Mutating a nanobody against a Clostridium DUF3785 protein

The target is a DUF3785 domain-containing protein from Clostridium, possibly a single domain of it: MIYKFKFEDKEYTLEEENLEYFANDENEELQEFDTEKVLELLSNSNEAEFQNAYYESCCSNCRAGKEEKKKVFDFLEFYFYAYGKNNKFITSSIDNQYDKKSFTRLNREGIVDKSYLVTVIVCKNCGMYSIEVEEFEL

The starting nanobody, numbered sequentially rather than by an antibody scheme, is: QVQLVESGGGLVQPGGRLRLSCAASGFKSNNFPMQWYRQSPGTERELVAAILGSGSFIDYGDSVKGRFTISRDNAKTTVYLEMNSLKPEDTATYYCSAYKQKEHYWGRGTQVTVSS

The predicted pose of the binder on its target:
Amino acid sequence: MIYKFKFEDKEYTLEEENLEYFANDENEELQEFDTEKVLELLSNSNEAEFQNAYYESCCSNCRAGKEEKKKVFDFLEFYFYAYGKNNKFITSSIDNQYDKKSFTRLNREGIVDKSYLVTVIVCKNCGMYSIEVEEFEL
Amino acid sequence: QVQLVESGGGLVQPGGRLRLSCAASGFKSNNFPMQWYRQSPGTERELVAAILGSGSFIDYGDSVKGRFTISRDNAKTTVYLEMNSLKPEDTATYYCSAYKQKEHYWGRGTQVTVSS
């Protein structure tokens, strides 16, 4: 699966080959939720809006900004929710399956029991990206 | 220095309305998750509303859905909570929260009291 987007006239391609890491929640791991699922959700949604983000460590792949001795380094970020039941992925805030019902609505209906914040982090220079999944109590 | 400052709380009669604001400063970007929580003495903090940077991913606590509206103005790095049809059970300290790079940042809170 491949996902492409533009930011400030530069095209970024997210695919298996340029993933740096996928970090699932260590205690409440979301099963059936991997990089391929994230790329599928992004590709099927028109709601992804990446924004500038600034980190204290450089990109591990290209190290852009390190030679200039910068103190903050340029990335892009996009946040969305993933919803699970019994530690398995059910749906997401960027998934159209449930007519964009909120977590609290889906939880009341017994469809999901846990929410996760998903963070997609992209190096602005080389396009290497990472995905972080963390339980996020709504 | 990162800072979250809530304003707009006060005393209001049942059925009344209030608008809370949370101004964020010291952040280098403005696309991070932001939330409103509330807490009454002796209770656990509860979610009131949550909004992501795009403004499209909004969630409400069941007790406020249909009465409260969260919104954000990214140019000012400010999030709002419009509270309508207020009830005595909405009485609480309301806290603004931002989540960025695995850290929660909290405001000092603003008191909302709904009583006759």

All structures and effects on binding described here come from computation, not experiment.

With Ser29 mutated to Asp in CDR1, the binder is predicted to hold the target more firmly. Serine only grazes the target's Ala53 and Tyr54, whereas aspartate rests against both and hydrogen bonds to the Tyr54 backbone. Salt bridges also appear from binder Lys28 to target Glu56 and from binder Lys100 to target Glu77. Together these gains seem to outweigh the cost of placing a negative charge near Glu77. This design becomes the running best.

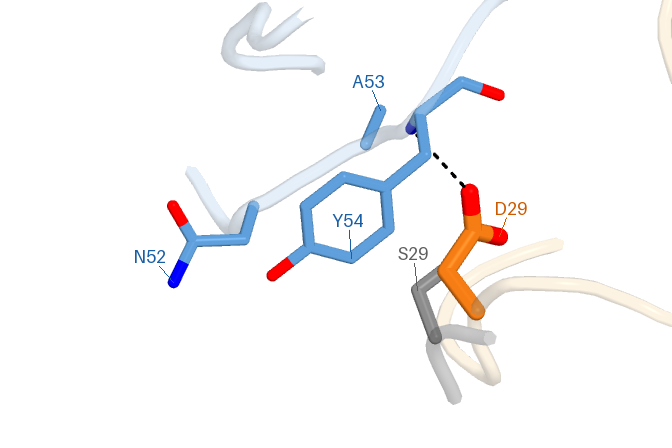
Ser29 to Asp, with the old side chain in gray, the new one in orange, and target residues Asn52, Ala53 and Tyr54 in blue. Throughout, dashed lines are the polar contacts of just the one model drawn; the text counts only contacts that most of the models share.

Next door in CDR1, Lys28 to Leu gives stronger predicted binding than the running best. Lysine lies against the target's Tyr54 and Val72 and pairs with Glu56. Leucine gives up the salt bridge and Val72, but spreads across Tyr54, Tyr55 and Glu56. Covering aromatic surface with a hydrophobic side chain may be worth more here than an ion pair, which must compete with water. Leu28 joins Asp29 in the running best.

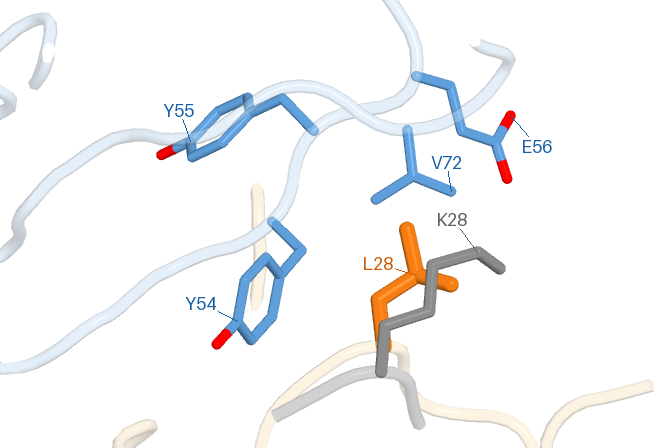
Lys28 to Leu, with target residues Tyr54, Tyr55, Glu56 and Val72.

If the binder's Asp29 is mutated to Met, the complex is expected to be much less stable. Methionine cannot replace aspartate's hydrogen bond to the target's Tyr54 backbone, and it finds no lasting contact. Binder Asn30 takes over at Ala53 and Tyr54, and the backbone of binder Asn31 bonds to target Glu77. Farther away, binder Tyr37 loses its hydrogen bond to the target backbone at Glu137, as does binder Asp59 at Phe103 and Thr104. Such scattered changes suggest that Asp29 helps seat the whole nanobody, and it stays.

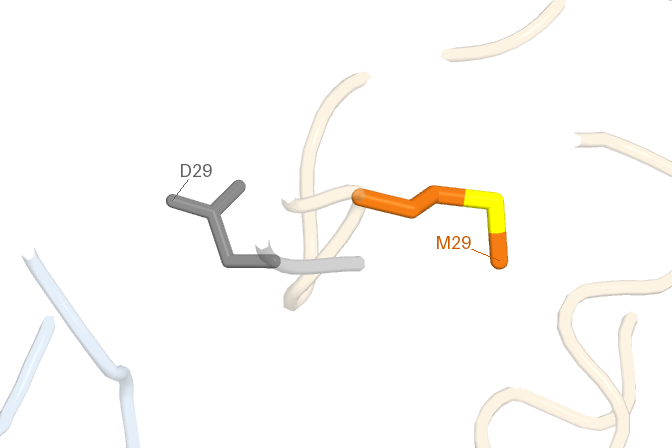
Asp29 to Met, with the old binder laid onto the new pose and no target residue near enough to be drawn.

With Gln101 mutated to Leu in CDR3, the modelled binder grips the target about as firmly as the running best does. Both side chains lean on the target's Tyr55, so making this contact more hydrophobic apparently adds little. The mutation is not carried forward.

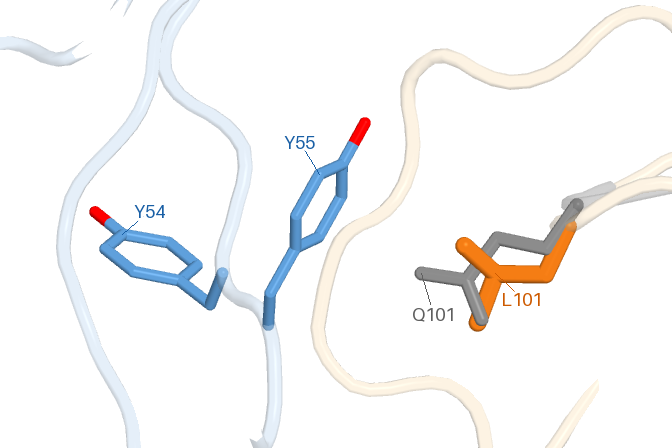
Gln101 to Leu, with target residues Tyr54 and Tyr55.

The binder's Gln101 to Asn is likewise about equivalent to the running best in predicted binding. The shorter amide no longer stays on the target's Tyr55, while binder Asn31 picks up a hydrogen bond to target Glu77 and contact with Tyr79. Either these changes cancel or the lost contact matters little. Gln101 remains.

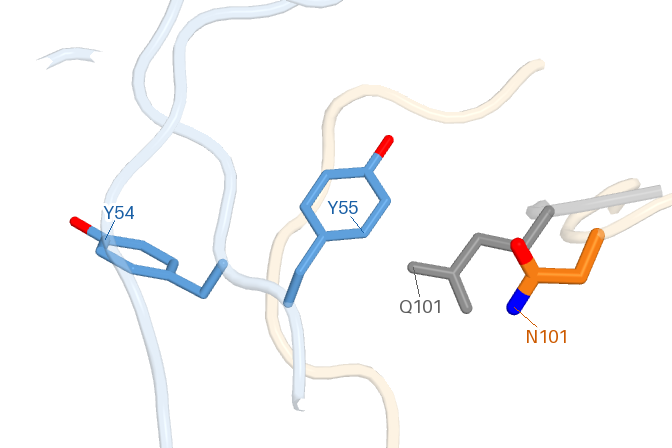
Gln101 to Asn, with target residues Tyr54 and Tyr55.

Should the binder's Leu28 become Val, the complex is predicted to be less stable. Leucine spans the target's Tyr54, Tyr55 and Glu56, but valine, a carbon shorter, reaches only Tyr54. Hydrophobicity alone seems insufficient without the length to cover this patch. Leu28 is kept.

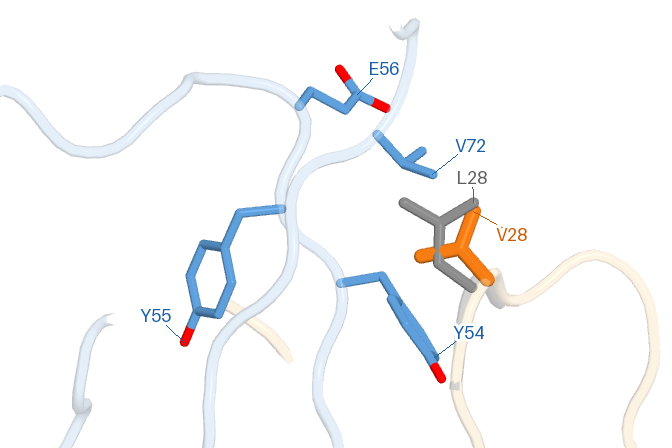
Leu28 to Val, with target residues Tyr54, Tyr55, Glu56 and Val72.

With Asp59 mutated to Glu in CDR2, the binder's computed hold on the target is about unchanged. Aspartate hydrogen bonds to the target's Ser102 and Thr104 and to the backbone of Phe103 and Thr104, where a helix offers partners for a carboxylate. The longer glutamate keeps the Phe103 backbone bond, trades the others for one to target Tyr83, and touches Ser102, Phe103 and Leu138. The two arrangements appear to be of similar value, and Asp59 stays.

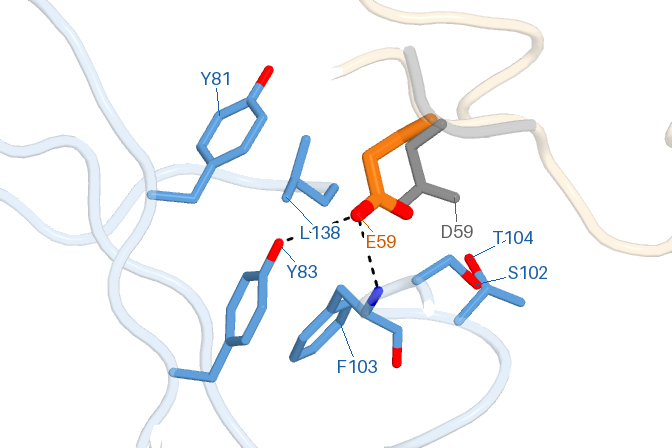
Asp59 to Glu, with target residues Tyr81, Tyr83, Ser102, Phe103, Thr104 and Leu138.

Lys100 to Glu, in CDR3, gives weaker predicted binding than the running best. Lysine forms a salt bridge with the target's Glu77, whereas glutamate makes no stable contact, and binder Leu28 also slips off target Glu56. The charge reversal probably turns attraction into repulsion, in a region that already holds the binder's Asp29. Lys100 is retained.

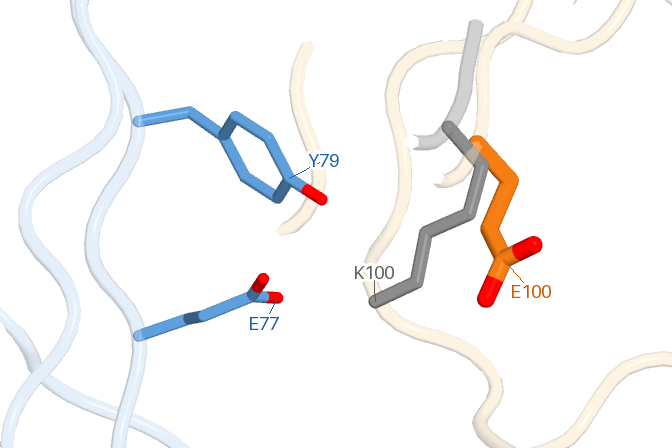
Lys100 to Glu, with target residues Glu77 and Tyr79.

If the binder takes on Gln101 to Trp, the complex is expected to be about as stable as before. The large indole ring sits on the target's Tyr55, as glutamine does. Binder Phe32 gains contact with target Tyr79, but binder Leu28 and Lys102 lose touch with target Glu56 and Glu134, respectively. With leucine, asparagine and tryptophan all making little difference, position 101 looks tolerant. It stays glutamine.

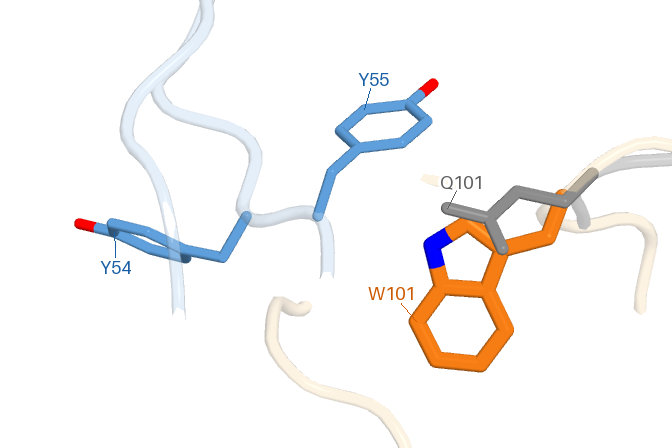
Gln101 to Trp, with target residues Tyr54 and Tyr55.

With Lys102 mutated to Arg in CDR3, the binder is predicted to hold the target more tightly. Lysine lies against the target's Glu132 and Glu134, while arginine contacts only Glu132, so the contacts do not explain the gain. Arginine's broad, positively charged tip may suit this acidic strand, but that is conjecture. Arg102 joins Leu28 and Asp29 in the running best.

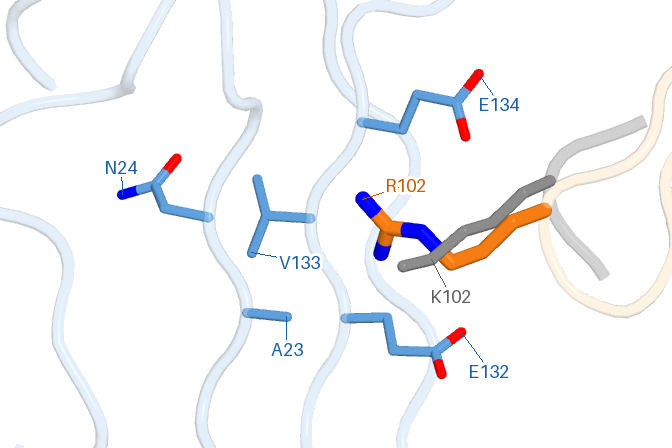
Lys102 to Arg, with target residues Ala23, Asn24, Glu132, Val133 and Glu134.

Ser54 to Ile, in CDR2, roughly matches this running best in modelled binding. Serine just brushes the target's Glu49, and isoleucine settles against both Glu49 and Gln51. These polar neighbors probably offer little reward for a hydrophobic side chain. The binder keeps Ser54.

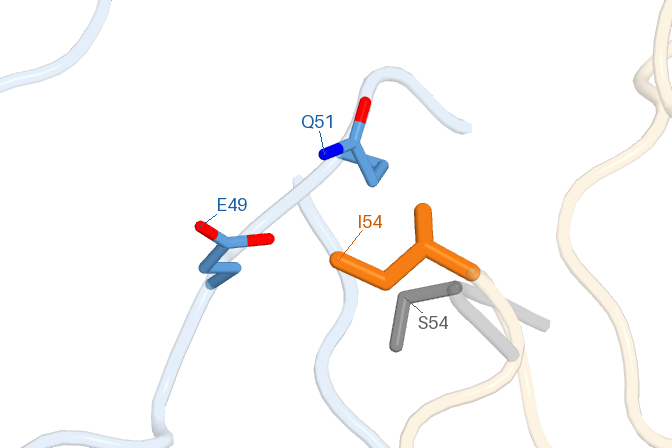
Binder Ser54 to Ile, with target residues Glu49 and Gln51.

Should Tyr99 in CDR3 become Arg, the predicted stability of the complex stays about the same. Tyrosine rests on the target's Leu117, Glu134 and Phe136 and hydrogen bonds to Glu134. Arginine preserves the Leu117 and Phe136 contacts and forms a salt bridge with Glu134, while binder Arg102 gains one with target Glu132. Both residues offer a nonpolar stretch ending in a hydrogen bond donor, which may be why they can substitute for each other. Tyr99 stays.

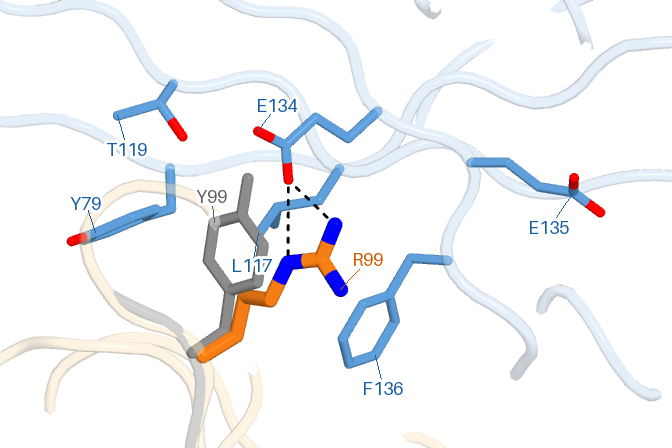
Tyr99 to Arg, with target residues Tyr79, Leu117, Thr119, Glu134, Glu135 and Phe136.

With Ala50 mutated to Leu in CDR2, the binder is predicted to hold the target far less firmly. Alanine scarcely meets the target's Tyr81 and Leu138, and leucine presses against both. Yet binder Leu28, over in CDR1, loses target Tyr55 and Glu56, while binder Asn31 gains a hydrogen bond to the target's Asn52 backbone. The added bulk plausibly acts as a wedge, shifting the binder at a cost greater than the local gain. Ala50 is kept.

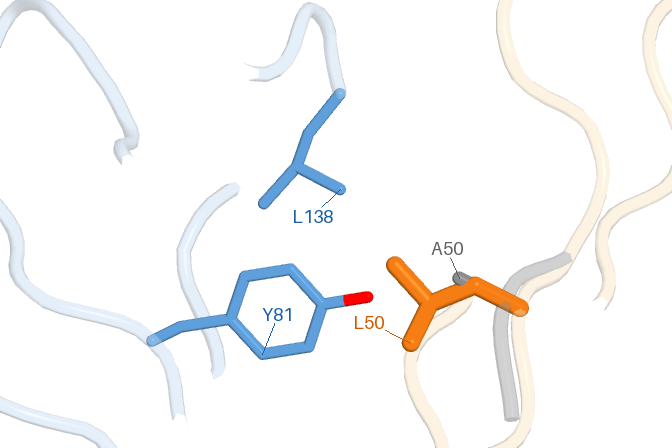
Ala50 to Leu, with target residues Tyr81 and Leu138.

Asn31 to Gln, in CDR1, is about equal to the running best in computed binding. Both amides touch the target's Gln51, and the longer glutamine also hydrogen bonds to it. That bond may merely replace bonds to water, leaving little net benefit. Asn31 remains.

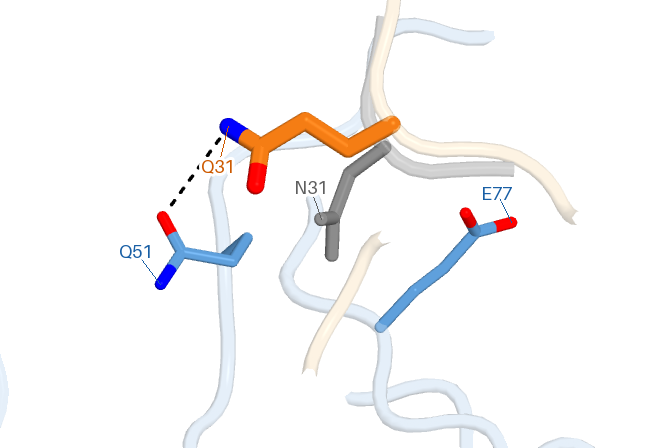
Asn31 to Gln, with target residues Gln51 and Glu77.

If Phe57 in CDR2 becomes Tyr, the complex is expected to be about as stable as before. Either ring lies against the target's Tyr81 and Ser93, and tyrosine adds hydrogen bonds to target Tyr83 and the Phe103 backbone. The cost of stripping water from its hydroxyl may offset those bonds. Phe57 stays.

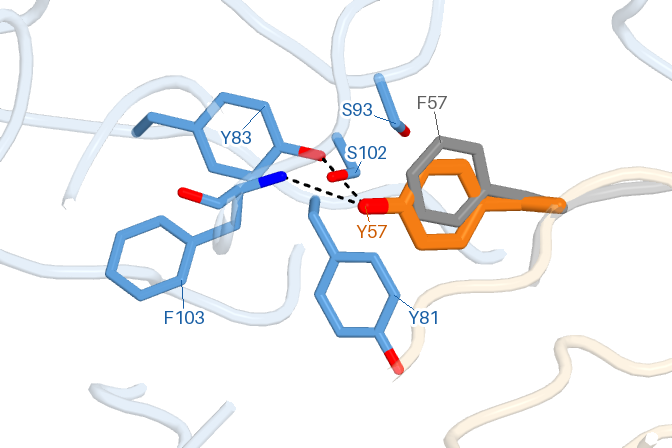
Phe57 to Tyr, with target residues Tyr81, Tyr83, Ser93, Ser102 and Phe103.

The best design overall carries Lys28 to Leu, Ser29 to Asp and Lys102 to Arg. It is predicted, with a confidently modelled interface, to bind far better than the starting nanobody. Its sequence is: QVQLVESGGGLVQPGGRLRLSCAASGFLDNNFPMQWYRQSPGTERELVAAILGSGSFIDYGDSVKGRFTISRDNAKTTVYLEMNSLKPEDTATYYCSAYKQREHYWGRGTQVTVSS

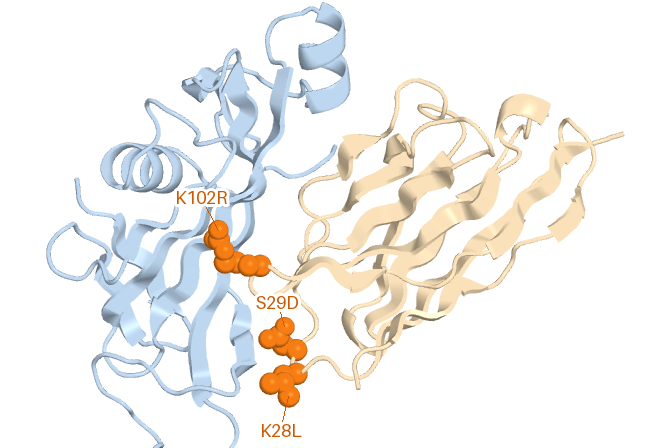
The final complex, with the target in pale blue, the binder in pale orange, and the side chains that differ from the start as orange spheres.

For this target, the predictions favor a CDR1 fitted to the stretch from Ala53 to Glu56, with a hydrophobic side chain of leucine's reach at binder position 28 and aspartate at 29 to bond to the target backbone. In CDR3 they favor positive charge facing the target's glutamates, with Lys100 at Glu77 and Arg102 at Glu132. Binder position 99 accepts tyrosine or arginine across target Leu117, Phe136 and Glu134. In CDR2, an aromatic ring at 57 and either acid at 59 serve the region around target Tyr81 and Phe103.

Other modelled contacts are never varied, so their importance is untested. They include binder Pro33 and Leu52 on target Tyr79, binder Leu47 on target Leu138, and framework salt bridges from binder Arg45 and Asp62 to target Glu137 and Arg108, respectively.

The predictions argue against shortening binder position 28 to valine, putting methionine at 29, reversing the charge at 100 or crowding position 50 with leucine. The mutations tried at 31, 54 and 101 bring little, so an extra contact does not by itself improve predicted binding.